Reading a tRNA deaminase surface through one nanobody

The target is a bacterial tRNA-specific adenosine deaminase, an enzyme that converts adenosine to inosine in tRNA. The binder is a nanobody, a single antibody domain that reaches its target mainly through three loops, CDR1, CDR2 and CDR3. Every structure here is a computed model, and every ranking is derived from such models; nothing was measured. Residues are numbered sequentially along each chain shown.

Target sequence: MKREGYINWDQYFMGVAILSAMRSKDPVTQVGACIVNKRNRIVGIGYNGFPYGVEDDNYNWGKNDQWLDSKYPYVVHAEPNAILNATVPLDDSTLYVTLFPCNECAKLIIQSGIKEVVFMEDKYHERDSFVASRRMFDSSGVTYRQLDKVEVTLT

Starting nanobody: QVQLQESGGGLVQAGGSLRLSCAASRSGFDFDTVNWYRQPPGMQRELVATIMGGYIIFYADSVKGRFTISRDRARNTVYLQMNSLKPEDTGVYYCNALTEDEEGGEILEYWGQGTQVTVSS

The predicted pose of the binder on its target:
Amino acid sequence: MKREGYINWDQYFMGVAILSAMRSKDPVTQVGACIVNKRNRIVGIGYNGFPYGVEDDNYNWGKNDQWLDSKYPYVVHAEPNAILNATVPLDDSTLYVTLFPCNECAKLIIQSGIKEVVFMEDKYHERDSFVASRRMFDSSGVTYRQLDKVEVTLT
Amino acid sequence: QVQLQESGGGLVQAGGSLRLSCAASRSGFDFDTVNWYRQPPGMQRELVATIMGGYIIFYADSVKGRFTISRDRARNTVYLQMNSLKPEDTGVYYCNALTEDEEGGEILEYWGQGTQVTVSS
């Protein structure tokens, strides 16, 4: 008799995305992403952070009046990082992401060949950039679905 | 203007429990990160617990296993359940919430007025 109570694939992959988000140094918004192929193998992982070789100690993660001194022009979102960290083609893959993608990330998701987005939070549902994401997904045939809350605790 | 209001502080004997609440003054608030800080008498304010996005939780080492942070989305309220309280937990507890505006480049930060917690020996 196999063990009952093991987590399902959605819980597992969203859990990996959450664990990835825990690496983010952003004090306000931490996002994690996990890309999975049709054989349930993780092929890319990312979280929001500065590009490799751009030292985040030189910039302000927090509140700042000067755009060039802030995180905003430099930070890479979790989805682009996960896509670029993949060493294999992403055609027909599934993206698990902790927060619904903005329009800029949606463009990259579509162009990478990802066909399904599973997200947990949809905090900005009504904002125009996120409406644009849904319009692009709908037109391109990328499906998206919200997953019930998953929690991961490290003690 | 959004304001945070803490409640649930008070006087309690060591080993006791308190539950702090943090609520926004306006309905429909949606913060990215909510922190609980405390300021012990004559000391600097220190981070106690954080809940981010409702699913990433961190605790200071001094409170791990005794304190639990949680969020009730239906009530737009964040709680800090404090068990097995010690005299060193005495201080003013502050709720802090962070969000970003959509236009980019601005972090919005909100603080409550604080609630006193006193743990007697």

In the starting model, CDR2 lies over a mostly greasy patch of the target: Ile18, Ala21, Met22, Thr98 and Met120. CDR1 sits beside the target's Val28 and Lys123. CDR3 covers Val28, Gly62 and Lys63, and its acidic Glu100 forms a salt bridge with the target's Lys71. Each step below alters the best design so far and compares the result with it.

What might happen with isoleucine in place of Gly54, glutamate in place of Gly105 and valine in place of Ile107? Gly54 offers only a backbone hydrogen bond to the target's Lys149, Gly105 grazes Asn64 and Tyr72, and Ile107 rests on Val28, Gly62 and Lys63. The new design ranks higher and becomes the best design so far. Ile54 now packs against Glu121 and Lys149, while Val107 keeps its old neighbors and adds Tyr72. A likely reason is the extra side-chain surface in place of glycine, but the three changes came together and can't be credited separately.

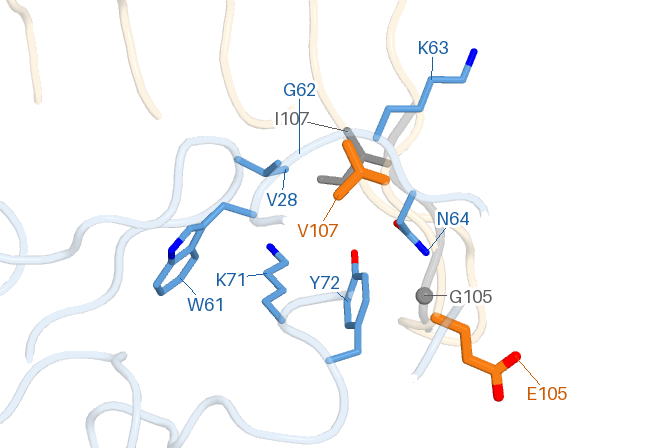
Valine in place of Ile107 and glutamate in place of Gly105, with old side chains gray, new ones orange and target residues blue, including Val28, Gly62, Lys63 and Tyr72. The close-ups each come from a single predicted structure, whose polar contacts are dashed; a bond that most other predictions lack is treated as absent in the text.

Next, consider glutamate in place of Tyr55. The tyrosine packs on the target's Ile18, Thr98, Met120 and Glu121, and its side chain hydrogen-bonds to Thr98 and to the backbone of Gln30. Can an acid stand in for all that? The two designs rank about level, so the tyrosine stays. Glu55 gives up those contacts for a salt bridge with Lys149, though it also sits near the like-charged Glu151. Perhaps the new charge pairing roughly pays for the lost packing.

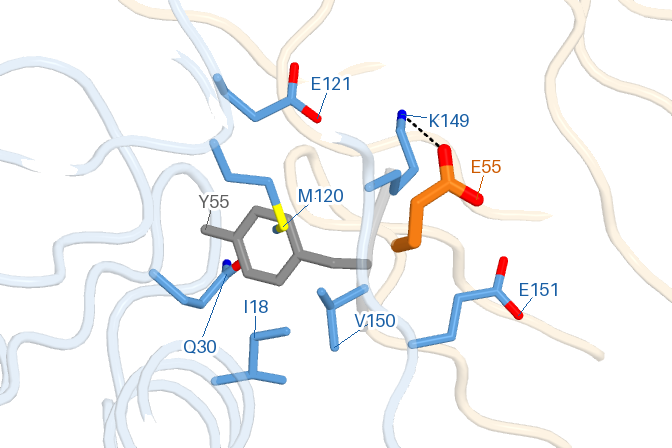
Glutamate in place of Tyr55, near the target's Gln30, Met120, Lys149 and Glu151.

How would the loops take asparagine in place of Asp32, proline in place of Thr99 and aspartate in place of Gly104? Asp32 forms a salt bridge with the target's Lys123 and a hydrogen bond to Tyr124; Thr99 grazes Val28, and Gly104 grazes Tyr72. This version ranks far lower, and the best design so far is unchanged. The model no longer places the binder with confidence, so there are no new contacts to read. Proline's stiffness may disturb CDR3, but nothing here separates the three changes.

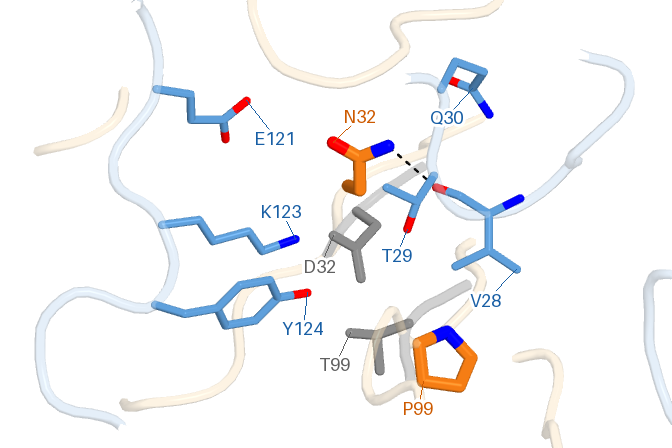
Asparagine in place of Asp32 and proline in place of Thr99, near the target's Val28, Lys123 and Tyr124.

Would larger aromatic rings fill the greasy patch better? This step puts tryptophan in place of Ile56, which packs on the target's Ala21 and Met22, and phenylalanine in place of Leu98, which packs on Pro27 and Val28. The result is expected to be a much weaker binder and is set aside. Again the model settles on no trustworthy placement. The added bulk may simply not fit, though which ring matters more is unknown.

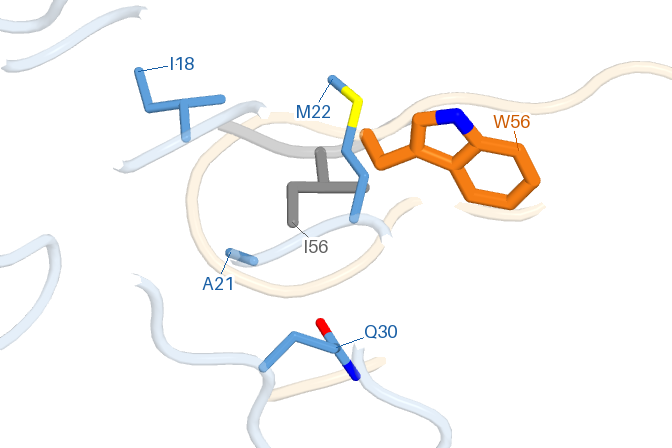
Tryptophan in place of Ile56, near the target's Ile18, Ala21, Met22 and Gln30.

Now take histidine in place of Phe31 and tyrosine in place of Gly53. Phe31 only grazes the target's Lys123, and Gly53 only grazes Glu121. What could these two spots offer? The pair ranks higher and is carried forward. His31 hydrogen-bonds to Glu121, and Tyr53 packs on Thr29, Gln30, Leu99 and Glu121 while hydrogen-bonding to Thr98 and to the backbone of Gln30. Asp32 loses its salt bridge with Lys123 along the way. The gain probably reflects two near-idle positions being put to work, but their shares can't be told apart.

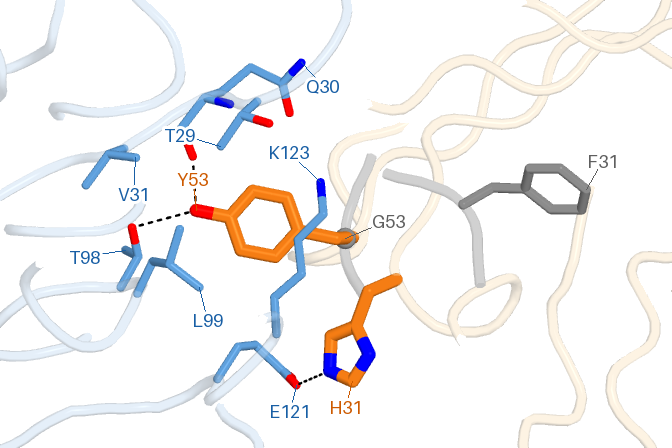
Tyrosine in place of Gly53 and histidine in place of Phe31, near the target's Gln30, Thr98, Leu99, Glu121 and Lys123.

Val107 nestles against the target's Val28, Gly62, Lys63 and Tyr72. Does tryptophan in place of Val107 improve the cover? It ranks lower, and the valine stays. Trp107 reaches Pro27 as well, but loses its packing on Tyr72, and Leu98 lets go of Pro27. Since this change was made alone, the drop belongs to it; the likely reason is that so large a side chain crowds its surroundings.

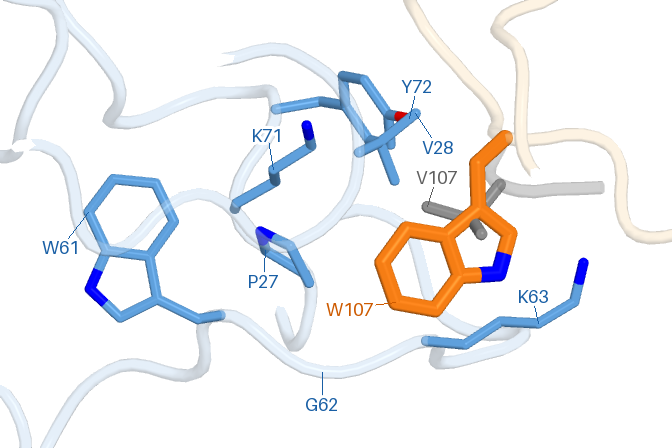
Tryptophan in place of Val107, near the target's Pro27, Val28, Gly62, Lys63 and Tyr72.

What about three changes in the same stretch: isoleucine in place of Gly104, tryptophan in place of Glu105 and histidine in place of Val107? Gly104 grazes the target's Tyr72 and Arg127, Glu105 grazes Trp67 and Tyr72, and Val107 packs as before. Together they are expected to make a weaker binder, and none is kept. Trp105 does pack on Trp67 and Tyr72, and His107 hydrogen-bonds to the backbone of Lys63, yet Ile104 finds no steady partner. The contacts don't clearly explain the loss.

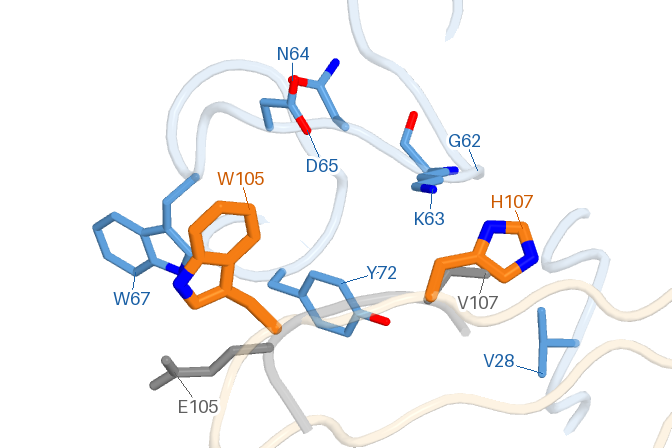
Histidine in place of Val107 and tryptophan in place of Glu105, near the target's Val28, Lys63, Trp67 and Tyr72.

Suppose alanine goes in place of Ile56, isoleucine in place of Glu100 and alanine in place of Val107. Ile56 packs on the target's Met22. Glu100 holds its salt bridge with Lys71 and a hydrogen bond to Tyr72, despite sitting near the acidic Asp26. Val107 still covers the surface around Gly62. How much depends on them? The trio ranks far lower, with no dependable placement, and the best design so far stands. Losing the acid that pairs with Lys71 is one plausible cause, but the two trimmed side chains could matter as much.

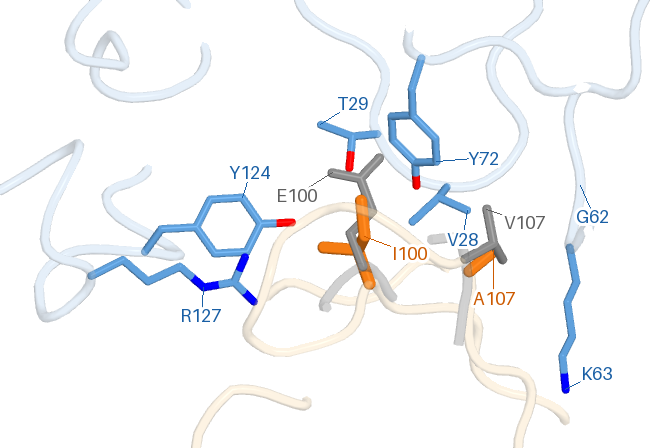
Isoleucine in place of Glu100 and alanine in place of Val107, near the target's Val28, Gly62, Lys63 and Tyr72.

Met52 packs on the target's Gln30. Is asparagine in place of Met52 a fair trade, given that it is smaller and more polar? The change ranks higher and is carried forward. Asn52 keeps the packing and adds a hydrogen bond to Gln30, while neighboring Ile54 and Ile56 both come to pack on Ile18. A polar side chain probably suits the polar Gln30 better than methionine does.

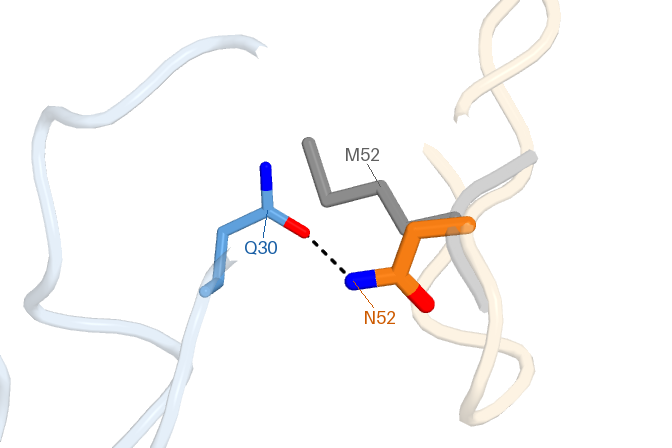
Asparagine in place of Met52, beside the target's Gln30.

Then there is arginine in place of Tyr53. The tyrosine packs on the target's Gln30, Thr98, Leu99 and Glu121, with hydrogen bonds to Thr98 and the backbone of Gln30. Could a long, positively charged chain do the same work? This design ranks far lower, and the tyrosine stays. Arg53 hydrogen-bonds to Thr29 but lies against Lys123, a like charge, and the tyrosine's contacts are gone. That poor charge match, on top of the lost contacts, likely explains the fall.

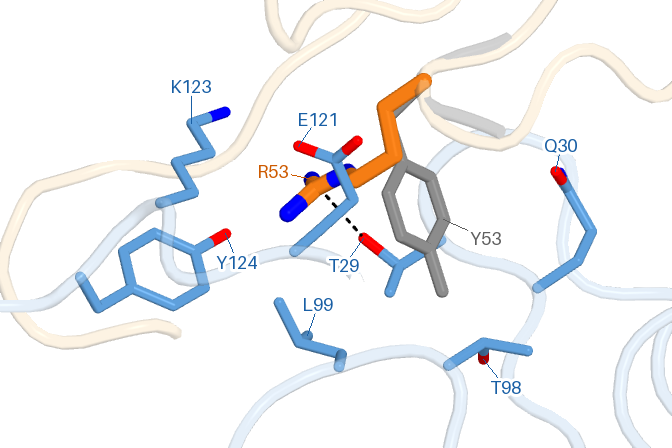
Arginine in place of Tyr53, near the target's Thr29, Gln30, Thr98, Glu121 and Lys123.

Does the same arginine fare differently in company? Here isoleucine goes in place of Asn52, arginine in place of Tyr53 and serine in place of Thr99. Asn52 hydrogen-bonds to the target's Gln30, Tyr53 makes the contacts just described, and Thr99 grazes Val28 and Lys123. The combination is predicted to bind much more weakly, with no credible placement, so nothing carries over. The arginine alone was already costly, which leaves the effects of the other two changes open.

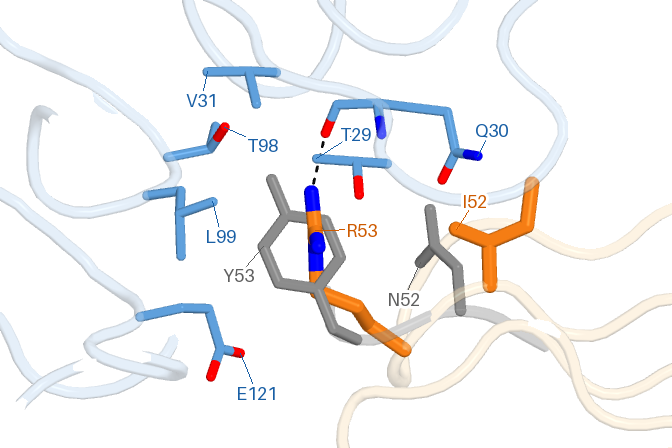
Arginine in place of Tyr53 and isoleucine in place of Asn52, near the target's Gln30, Thr98, Leu99 and Glu121.

Gly104 grazes the target's Tyr72 and Arg127. What would lysine in place of Gly104 do there? It ranks higher and becomes the best design so far. Curiously, Lys104 makes no steady contact with the target. Nearby, Glu100 gains a hydrogen bond to Thr29 and Asp101 a salt bridge with Arg127, but both also appeared in the weaker design with Ile104, so the contacts don't explain the gain.

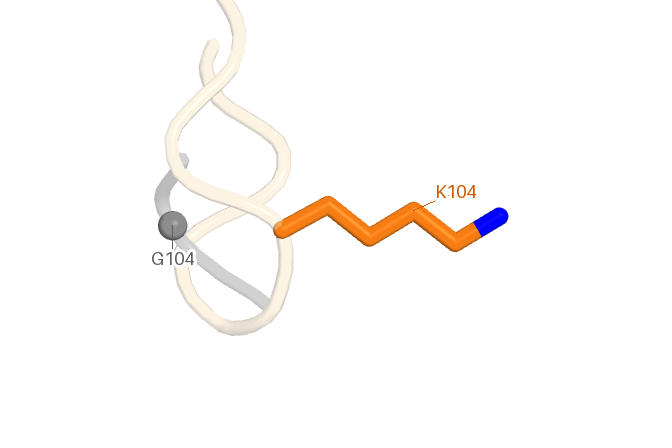
Lysine in place of Gly104, with the old binder laid onto the new pose and no target residue close enough to be drawn.

Consider phenylalanine in place of His31 together with glycine in place of Ile54. His31 hydrogen-bonds to the target's Glu121 and packs on Lys123; Ile54 packs on Ile18, Thr98 and Met120. Are both needed now? The double change ranks far lower and is dropped. Phe31 finds no steady contact, Gly54 has only a backbone hydrogen bond to Lys149, and Tyr53 loses its hold on Gln30. Removing the greasy side chain at 54 probably hurts, though the share due to position 31 is unclear.

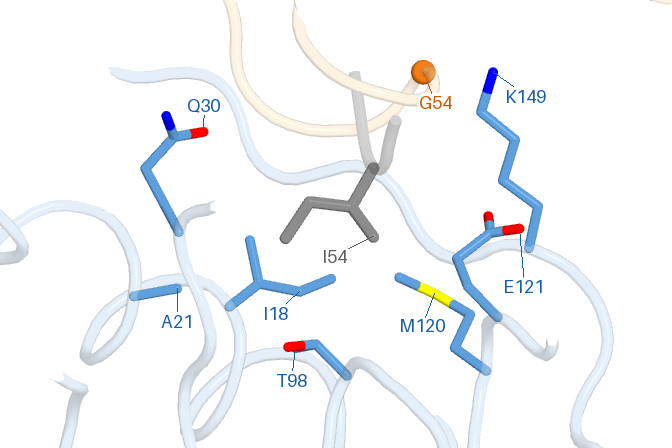
Glycine in place of Ile54, near the target's Ile18, Thr98, Met120 and Lys149.

Glu105 now hydrogen-bonds to the target's Trp67 and packs on Tyr72. Does its charge matter, or would glutamine in place of Glu105 serve? The two rank about the same, and the glutamate is kept. Gln105 makes the same two contacts, which suggests that the negative charge itself counts for little here.

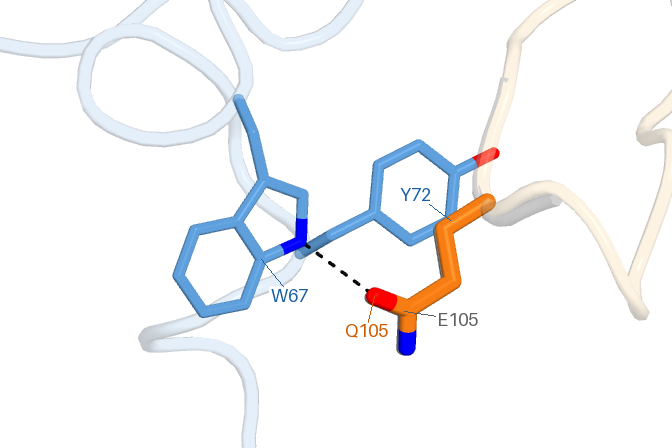
Glutamine in place of Glu105, near the target's Trp67 and Tyr72.

What follows from asparagine in place of Ile54, aspartate in place of Tyr55 and aspartate in place of Glu102? Ile54 packs on the target's Ile18, Thr98 and Met120, Tyr55 on Lys149 and Glu151, and Glu102 on Tyr124 and Phe130. The trio is expected to be a far weaker binder, so the best design so far holds. Asn54 keeps only Met120. Asp55 gains a salt bridge with Lys149, and Asp102 gains one with Arg127, yet these don't make up the difference. Putting a polar side chain on the greasy patch is a likely cost, though the three changes remain entangled.

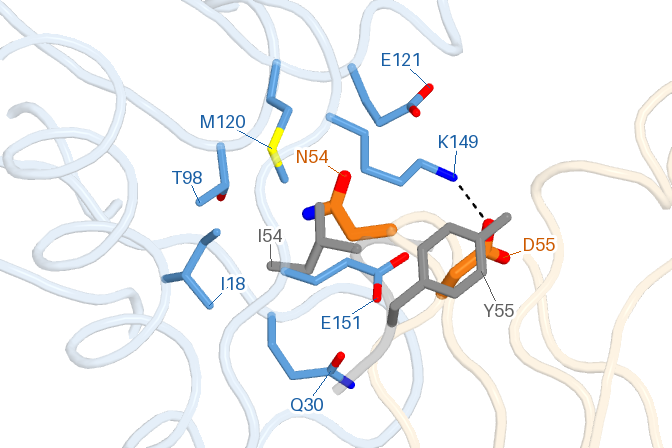
Asparagine in place of Ile54 and aspartate in place of Tyr55, near the target's Ile18, Thr98, Met120 and Lys149.

The best design overall is therefore the one with lysine at 104. It carries Ile54, Glu105, Val107, His31, Tyr53, Asn52 and Lys104, and it ranks far higher than the starting nanobody.

Final nanobody: QVQLQESGGGLVQAGGSLRLSCAASRSGFDHDTVNWYRQPPGMQRELVATINYIYIIFYADSVKGRFTISRDRARNTVYLQMNSLKPEDTGVYYCNALTEDEEKEEVLEYWGQGTQVTVSS

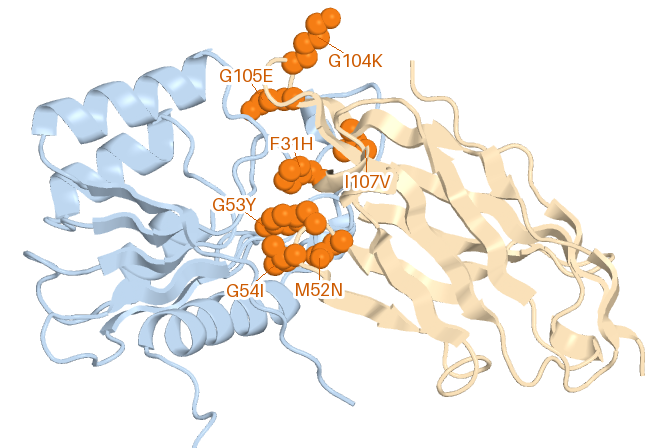
The whole final complex, with the target pale blue, the binder pale orange and the side chains that differ from the start shown as orange spheres.

What does this target want from a binder? The predictions favor a CDR2 that mixes greasy and polar side chains. Position 53 wants tyrosine, facing Gln30, Thr98 and Leu99; arginine there is costly even alone. Position 52 favors asparagine over methionine, beside Gln30. Positions 54 and 56 seem to want isoleucine against Ile18, Ala21, Met22 and Met120, since glycine or asparagine at 54, and tryptophan or alanine at 56, appeared only in much weaker designs, always alongside other changes. Position 55 is more forgiving: tyrosine and glutamate ranked level in an earlier design.

In CDR3, valine suits position 107 by Val28 and Gly62, and tryptophan is too much. Glu100 is worth keeping for its pairing with Lys71, though its replacement was never tested alone. At 105, glutamate and glutamine serve equally well. Lysine at 104 helps for reasons the contacts don't show. In CDR1, His31 facing Glu121 looks useful, but it was never isolated. Above all, the predictions advise against bulk where the fit is already close, positive charge beside Lys123, and polar side chains on the greasy patch.